# Side-chain replacements at a nanobody–phosphatase interface

The target is a dual specificity protein phosphatase family protein from Betaproteobacteria.

Target sequence: MSLKTVIFMGRIEAEAEPARSDWAVISLSEWGSETAKLKDGWYAVLRQEFHDIDQEMPDEPYVLFSEDQAREMIRFVETVEANGIDGILVHCRAGISRSAAVAKWIAGRYDLPFPEGYSLYNKHVFRVLLSAENL

Starting nanobody, numbered sequentially along the chain: QVQLVESGGGLVQAGGSLRLSCAASGFTSGFYQIHWYRQAPGKEREWVAAITSLSDETHYADSVKGRFTISRDNAKNTVYLQMNSLKPEDTAVYYCNVNEQSLSRPWKSYWGQGTQVTVSS

Backbone model:
């Protein structure tokens, strides 16, 4: 049992964080936005792009978090855990919604601490992760 | 040990303004999200606003957007909630909340004791 901690934060905070070779990063950006400039030296970095929305917007060109992205993320987390890393840092732009949903899923999966009563996580992202982990 | 002390509550007429303060001390390290919550009598606690530690990005519940402003003064380790155009529905105990984390320790969540805001019609 190697994974001990999951944290979530905003992009600016993640870019400022000194890298740790025993930690992995899940880096979330909005579609078409510049990627986060993370320090060198993290164990591994998964980068994905999707908008911070909870539902389809028929008249807008938004990109929702997909099942394929969820499966890729789940494989990443499982691989990182199997290789004995201590923690995962998840970030999005603000560190409030998308990154919190991913961190909540990881914390539930591996019985890790998560902020008590935190309800601001992106419900769609969390729901898709829960659905995909059974496939 | 993180300690949080809210102040600035009181009685105000509808349409009035109040500024709440949350003085924080005892932070060690890591990244913190600072939140305001409120709880009206007989209701569940609801989230009001949040500010991030480095970017100063702000987020608001729909019910307070355009009326409330969260801000921080890092030199004083204090977060503010400016509440304008107050309505009787804003009557509640207001709590500040800090979630402290570090890469080597699990999350810790801290709550203040609350400050009463009463908006009379």
């Amino acid at each position: 049992m190697s994974l001990k901690t999951v944290i979530f934060m905003g992009r600016i905070e993640a870019e400022a964080e000194p890298a740790r070779s025993d930690w992995a990063v899940i880096s979330l950006s909005e579609w078409g936005s510049e990627t986060a400039k993370l320090k060198d030296g993290w164990y591994a970095v998964l980068r994905q792009e999707f908008h911070d929305i909870d539902q389809e917007m028929p008249d807008e060109p938004y990109v929702l978090f997909s099942e394929d992205q969820a499966r890729e993320m789940i494989r990443f987390v499982e691989t990182v855990e199997a290789n004995g890393i201590d923690g995962i840092l998840v970030h999005c732009r603000a560190g409030i919604s998308r990154s919190a949903a991913v961190a909540k899923w990881i914390a539930g999966r591996y019985d890790l601490p998560f902020p008590e009563g935190y309800s601001l996580y992106n419900k769609h992202v969390f729901r898709v992760l829960l659905s995909a982990e059974n496939l | 040990q993180v300690q949080l002390v809210e102040s600035g509550g009181g009685l105000v007429q509808a349409g009035g303004s109040l500024r709440l303060s949350c003085a924080a001390s005892g932070f060690t390290s890591g990244f913190y999200q600072i939140h305001w919550y409120r709880q009206a009598p007989g209701k569940e606690r609801e989230w009001v606003a949040a500010i991030t530690s480095l970017s100063d990005e702000t987020h608001y519940a729909d019910s307070v957007k355009g009326r409330f402003t969260i801000s921080r003064d890092n030199a004083k380790n204090t977060v503010y909630l400016q509440m304008n155009s107050l309505k009787p529905e804003d009557t509640a105990v207001y709590y500040c909340n800090v979630n402290e984390q570090s890469l080597s320790r699990p999350w810790k969540s801290y709550w203040g004791q609350g400050t009463q805001v009463t908006v009379s019609s």

All structures and outcomes here come from comparing computed models, and none is measured.

## CDR2 and its neighbouring loops

The first step combines L54S, E57M and K108E. The binder's L54 contacts the target's E13, hydrogen-bonding through its backbone, while E57 pairs with target R93 and touches A94. K108 has no steady partner. Carrying these replacements, the binder is predicted to attach about as firmly as before, and the starting design remains the baseline. S54 hydrogen-bonds to target E13, and M57 lies against R93 and A94 without a salt bridge. The binder's W107 also loses its bond to the backbone of target V6. Gains and losses may cancel.

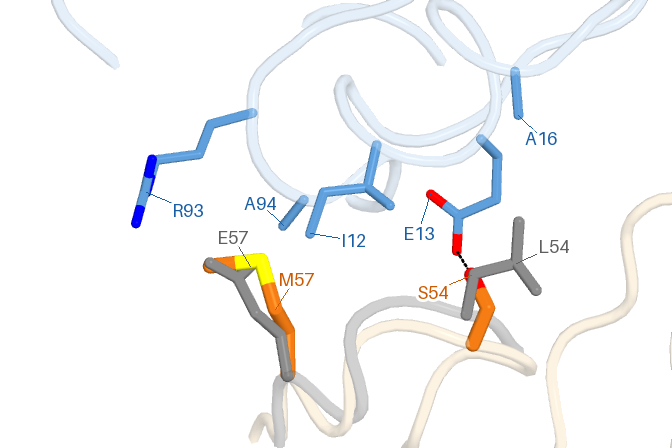
L54S and E57M near target E13, R93 and A94, with old side chains gray, new ones orange and target residues blue. Only one of the repeated predictions is pictured each time, with dashes for its possible hydrogen bonds; a bond that most other predictions lack is treated as absent in the text.

The next step makes F31I, T52I and W107I. F31 rests on the target's M9 and E13, and T52 only grazes E13, A94 and I96. W107 bonds to the backbone of target V6 and covers I7, F8, F114 and P115. The predicted verdict is an improved binder, which becomes the baseline. I31 has no steady contact, but I52 meets target I96, and I107 settles against P113 and P115. The binder's L103 gains a backbone hydrogen bond to target R20. A hydrophobic partner for I96 and less bulk in CDR3 may both help.

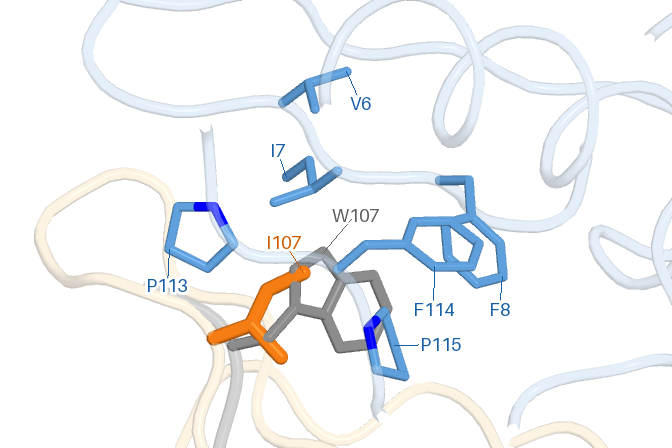
W107I with target V6, I7, F8, P113, F114 and P115.

I52T, S53P and P106E follow. I52 touches the target's I96, S53 skims E13, and P106 lacks a steady contact. The combination renders the modelled binder far less potent at binding, and it is discarded. P53 reaches target E13 and E106 finds no partner, while T52 loses I96 and the binder's L103 loses its bond to R20. The lost hydrophobic contact is a plausible cause, although moving prolines could also distort the loops.

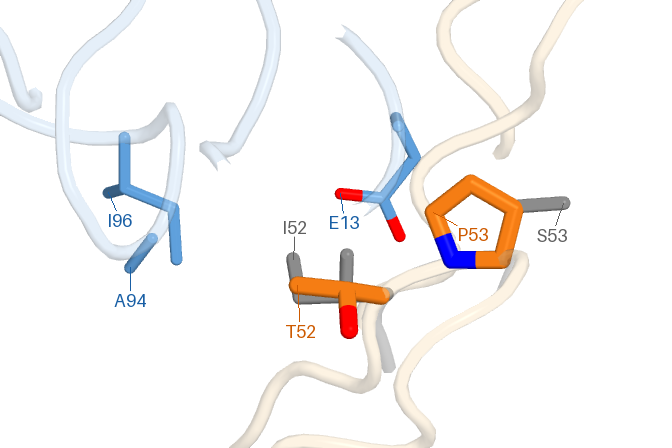
I52T and S53P with target E13, A94 and I96.

I52S again alters the partner of target I96, this time alongside Q101F. Q101 lies along the target's I7 and F8 and hydrogen-bonds to the F8 backbone. Predicted binding worsens greatly, so the baseline stands. The model cannot place this binder reliably, leaving no contacts to interpret. On chemical grounds, serine offers I96 little nonpolar surface, and a phenylalanine side chain cannot reproduce the hydrogen bonding of an amide.

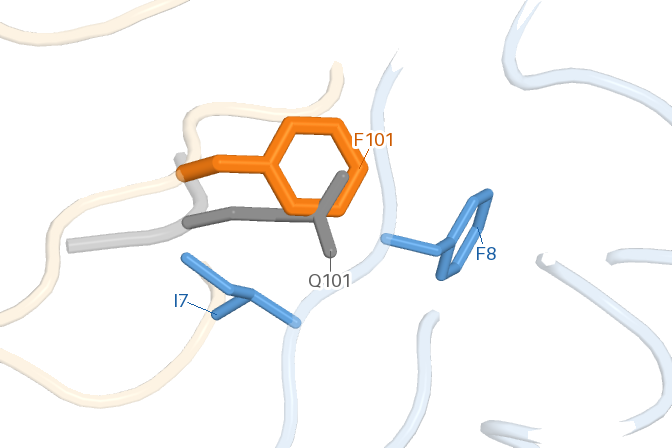
Q101F at target I7 and F8.

S55D and E57G both fall in CDR2. S55 touches the target's I12 and bonds to E13 through its backbone, and E57 holds the salt bridge to R93. Computed binding goes down, and neither replacement is kept. D55 still touches target I12 but brings a negative charge close to E13, and G57 has no steady contact. Repulsion is a likely cost. So is emptying position 57, where methionine at least preserved contact with R93.

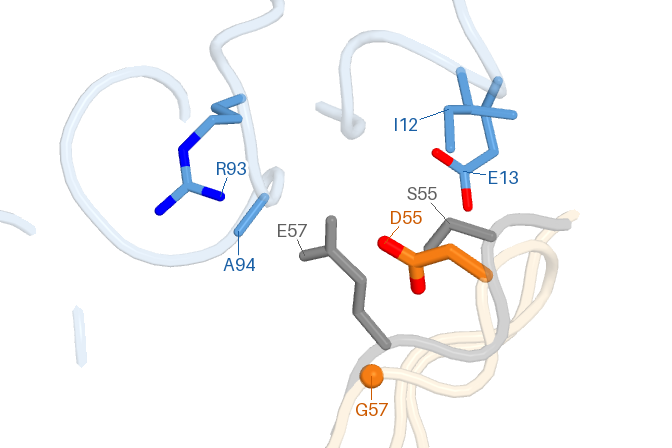
S55D and E57G beside target I12, E13, R93 and A94.

## CDR3 along the target's strand and loops

This step introduces A50S, N99L and S102Y. N99 contacts the target's P115, whereas A50 only brushes I96, and S102 brushes T5 and I7. With these replacements the binder is expected to attach with much the same firmness, and the baseline is unchanged. L99 touches target F8 and Y118 as well as P115, while S50 and Y102 remain marginal. However, the binder's Q101 loses its packing against I7 and F8, and L103 loses I7. Contact appears to be redistributed with no net benefit.

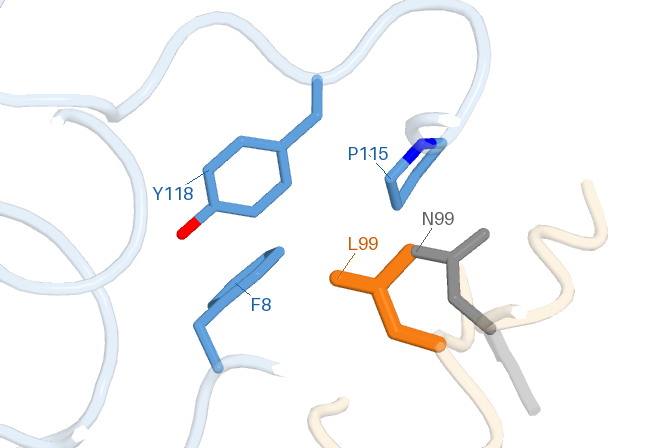
N99L among target F8, P115 and Y118.

S53H, R105K and I107R are tested together. S53 is marginal at the target's E13, R105 has no steady partner, and I107 lies against P113 and P115. The model's verdict is a severely impaired binder, which is set aside. H53 and K105 remain peripheral, and R107 touches target F8 and P115. The binder's N99 loses P115, and Q101 no longer packs against F8. A long, charged side chain probably suits this nonpolar patch poorly and disturbs its neighbours.

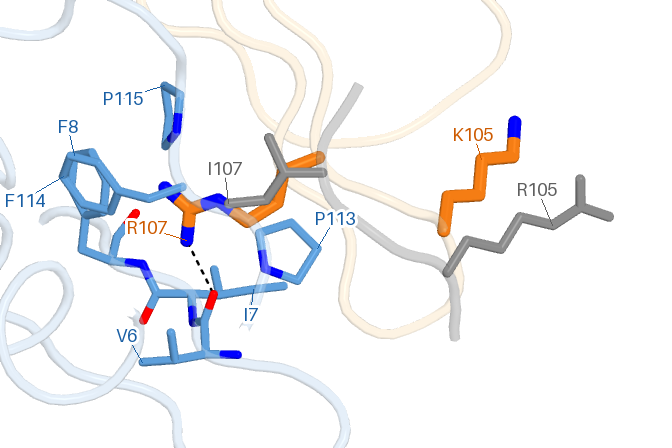
I107R and R105K, with target F8, P113, F114 and P115 among the residues drawn.

S104N is paired with I107W, a return to the original residue. S104 just reaches the target's R20, and I107 contacts P113 and P115. The pair renders the binder less potent in the prediction and is dropped. N104 hydrogen-bonds to target R20, and W107 regains the V6 backbone bond while touching F8 and P115. The binder's Q101 loses its packing against F8, perhaps displaced by the large ring. Added hydrogen bonds evidently do not guarantee a better ranking.

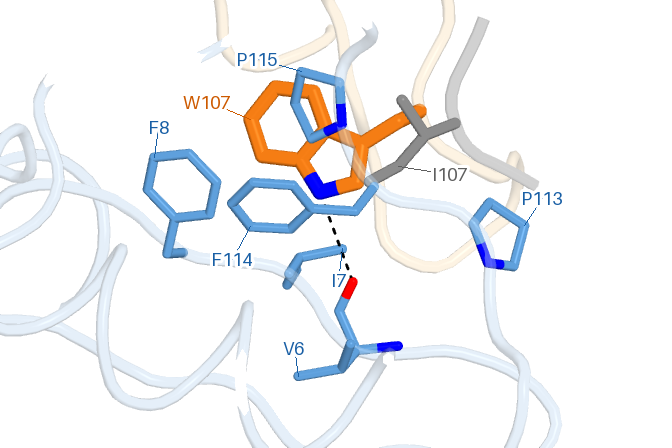
I107W with target V6, F8, P113 and P115.

E57G now accompanies I107L, changing the partner of target R93 and the residue against target P113 and P115. Modelled binding worsens, and the baseline is retained. G57 again has no steady contact, and L107 shifts to target F114 and P115. Both variants containing G57 fare worse, which points to the loss at R93 and leaves the effect of leucine unresolved.

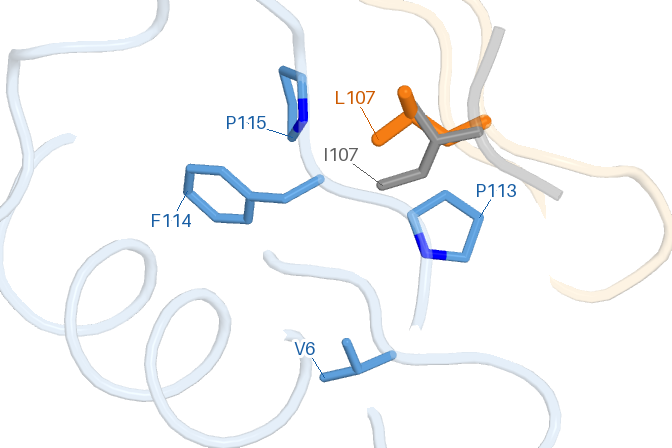
I107L beside target P113, F114 and P115.

Q101N and L103V each shorten a side chain. Q101 contacts the target's I7 and F8. L103 sits among I7, E17, R20, W23 and W42, with a backbone bond to R20. Predicted binding falls, and both are rejected. N101 keeps the bond to the target's F8 backbone but no longer packs against that residue. V103 loses I7 and moves its backbone bond to E17. The shorter side chains probably fill these sites less completely.

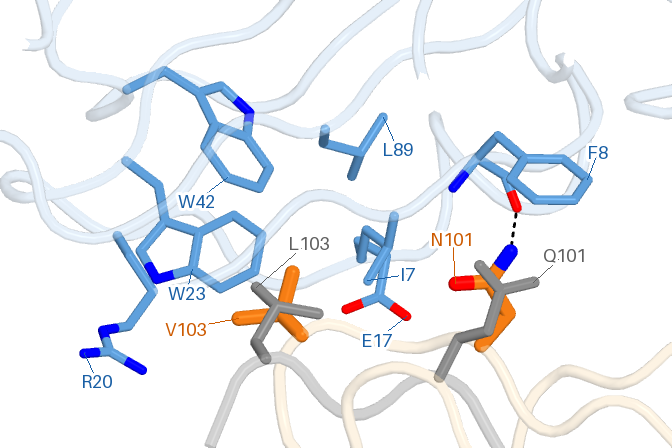
L103V and Q101N with target I7, F8, E17, R20, W23 and W42.

## CDR1 and the margins of the interface

The next replacements are Y32W and N99S. In the baseline, Y32 touches the target's M9 and E13 and hydrogen-bonds to E17, while N99 contacts P115. Carrying both, the binder is predicted to attach far less firmly, and neither goes forward. W32 has no steady contact, and S99 scarcely reaches target P115. Tryptophan lacks the tyrosine hydroxyl and may not fit. Serine may be too short for a position that tolerates leucine.

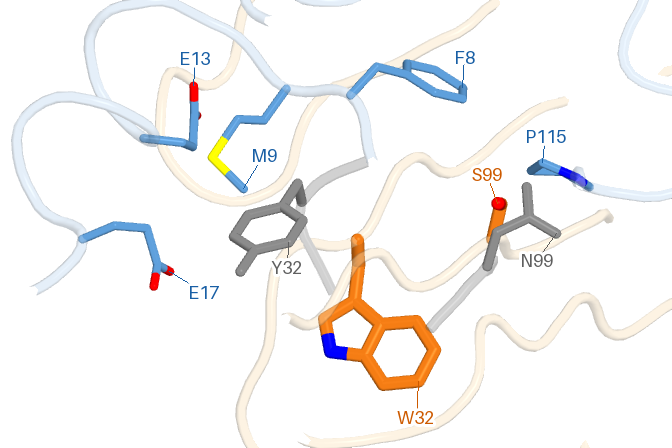
Y32W and N99S with target M9, E13, E17 and P115.

D56G and S109T alter peripheral residues: D56 has no steady contact, and S109 grazes the target's P115 and E116. The computed verdict is an improved binder, adopted as the baseline. T109 rests against target E116 and hydrogen-bonds to its backbone, although the binder's S55 loses I12. Threonine's extra methyl group may help seat the hydroxyl. G56 makes no steady contact, so any contribution from it is probably indirect, through loop shape or the removal of charge.

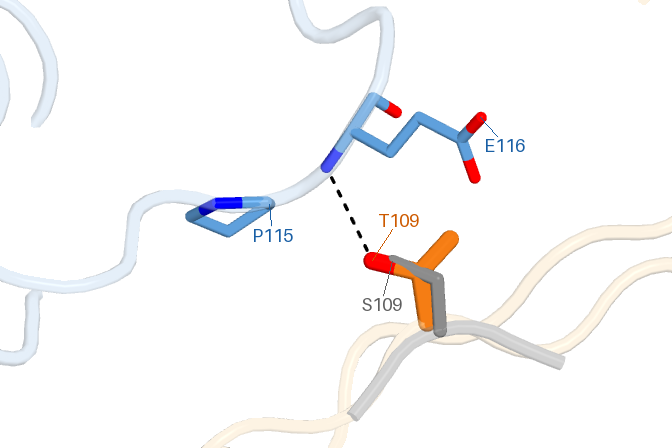
S109T at target P115 and E116.

H35T is combined with L54S. H35 only skims the target's Y118 and L120, and L54 touches I12 and E13, with a backbone bond to E13. These replacements render the binder more potent in the model, and both join the baseline. T35 contacts target L120, and S54 hydrogen-bonds to E13. In CDR1, I31 takes over target M9 and E13 from Y32, and Q33 trades its bond to G95 for contact with I96. A small hydroxyl group suits a glutamate, but L54S also appears in the neutral first step, so the gain may depend on T35 or the surrounding sequence.

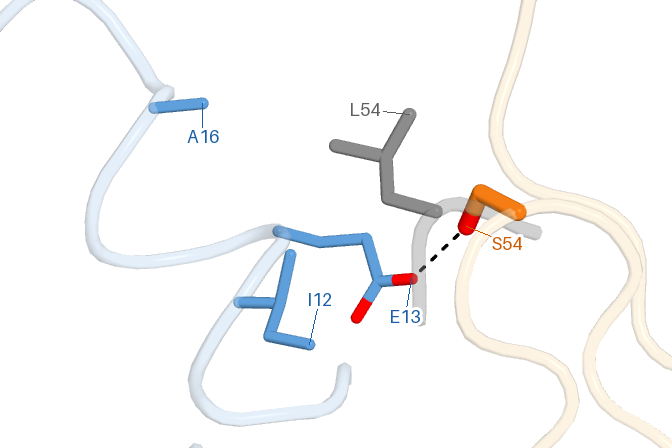
L54S near target I12, E13 and A16.

## The target's helix, I96 and the tryptophan site

I31M and L103D come next. I31 contacts the target's M9 and E13, and L103 lies among E17, R20, W23 and W42, bonding to R20 through its backbone. Expected binding worsens sharply, and the variant is discarded. No dependable binding arrangement emerges. Placing a carboxylate beside the target's tryptophans and E17 is a plausible cause, although M31 cannot be excluded.

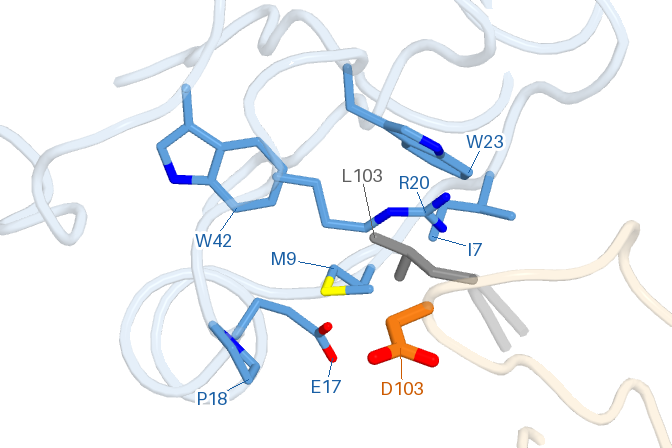
L103D with target E17, R20, W23 and W42.

I31V and I52F change the residue against target M9 and E13 and the one against target I96. Computed binding drops steeply, so the baseline stays. V31 preserves its contacts, and F52 spreads across target M9, G95 and I96. Elsewhere, the binder's Q33, T35 and W47 lose target I96, L120 and S119, respectively. The aromatic ring may wedge the neighbouring surfaces apart.

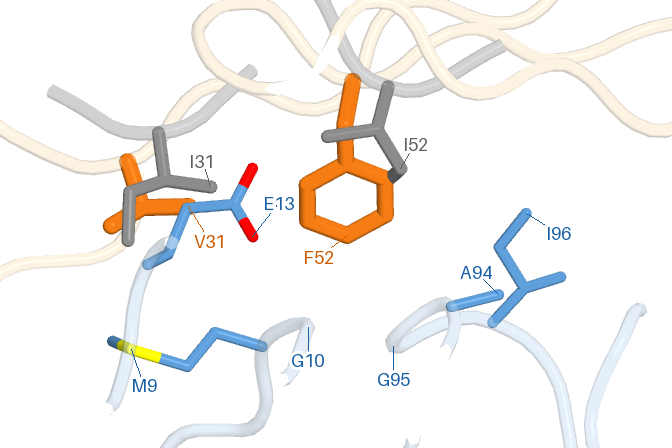
I52F and I31V with target M9, E13, G95 and I96.

S54R and S102L replace a residue hydrogen-bonded to the target's E13 and one that merely brushes I7. The binder carrying them is predicted to attach less firmly and is not retained. R54 touches target E13 but forms neither a hydrogen bond nor a salt bridge, and L102 stays marginal. The binder's Q33 loses target I96, and I107 loses P113. Opposite charge seems to offer little when the geometry does not allow pairing.

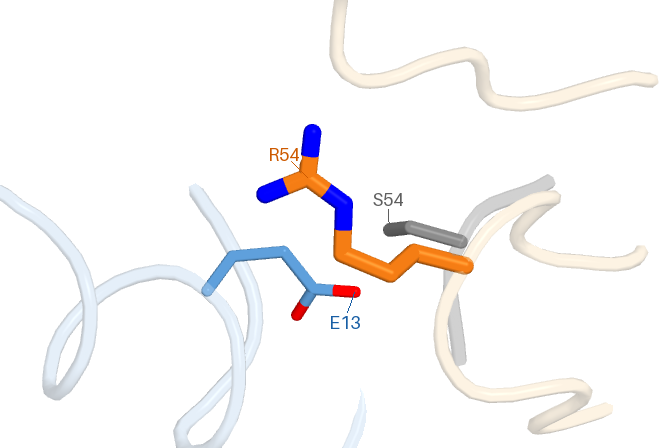
S54R beside target E13.

I52V and L103I are conservative replacements. I52 contacts the target's I96, and L103 contacts E17, R20, W23 and W42 while bonding to R20. The predicted verdict is a greatly impaired binder, and the baseline stands. Both new side chains keep the same neighbours, but I103 lacks the backbone bond to target R20, and the binder's S55 loses its bond to E13. These changes only partly explain so large a decline. Branching next to the backbone may fit position 103 poorly, as valine also suggests.

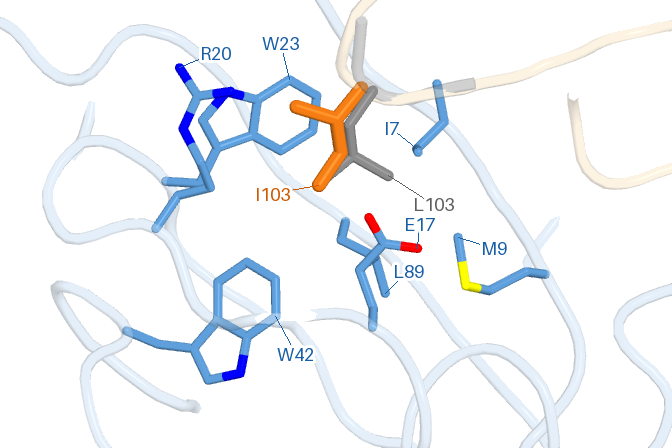
L103I with target E17, R20, W23 and W42.

## What the target asks of a binder

The best design carries F31I, H35T, T52I, L54S, D56G, W107I and S109T. It ranks far above the starting nanobody, and its interface is predicted with confidence.

Final sequence: QVQLVESGGGLVQAGGSLRLSCAASGFTSGIYQITWYRQAPGKEREWVAAIISSSGETHYADSVKGRFTISRDNAKNTVYLQMNSLKPEDTAVYYCNVNEQSLSRPIKTYWGQGTQVTVSS

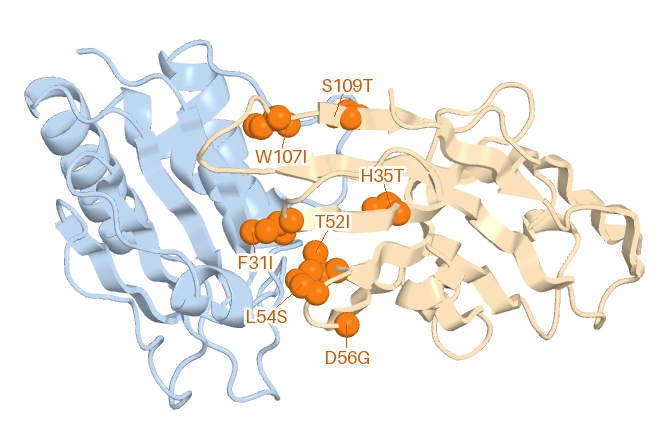
The final complex, with the target pale blue, the binder pale orange and side chains that differ from the start as orange spheres.

Because replacements are always tested in groups, individual preferences remain inferences. The predictions favor medium-sized aliphatic side chains at the main nonpolar sites: I52 against target I96, L103 against target W23 and W42, and I107 against target P113 and P115. Shape appears to matter, since every variant that replaces I52 or L103 fares worse. The binder's I31 covers target M9 and E13, N99 meets P115, and T35 and W47 meet L120.

Around these sites, the predictions favor well-placed polar groups: S54 at target E13, E57 at R93, Q101 at the F8 backbone and T109 at the E116 backbone. The binder's Q33 also bonds to target Y118, and Y37 to the backbone of G117 and S119. The models argue against an acidic residue beside target E13, charge at binder positions 103 and 107, glycine at 57, and bulky rings that gain contacts while displacing those of their neighbours.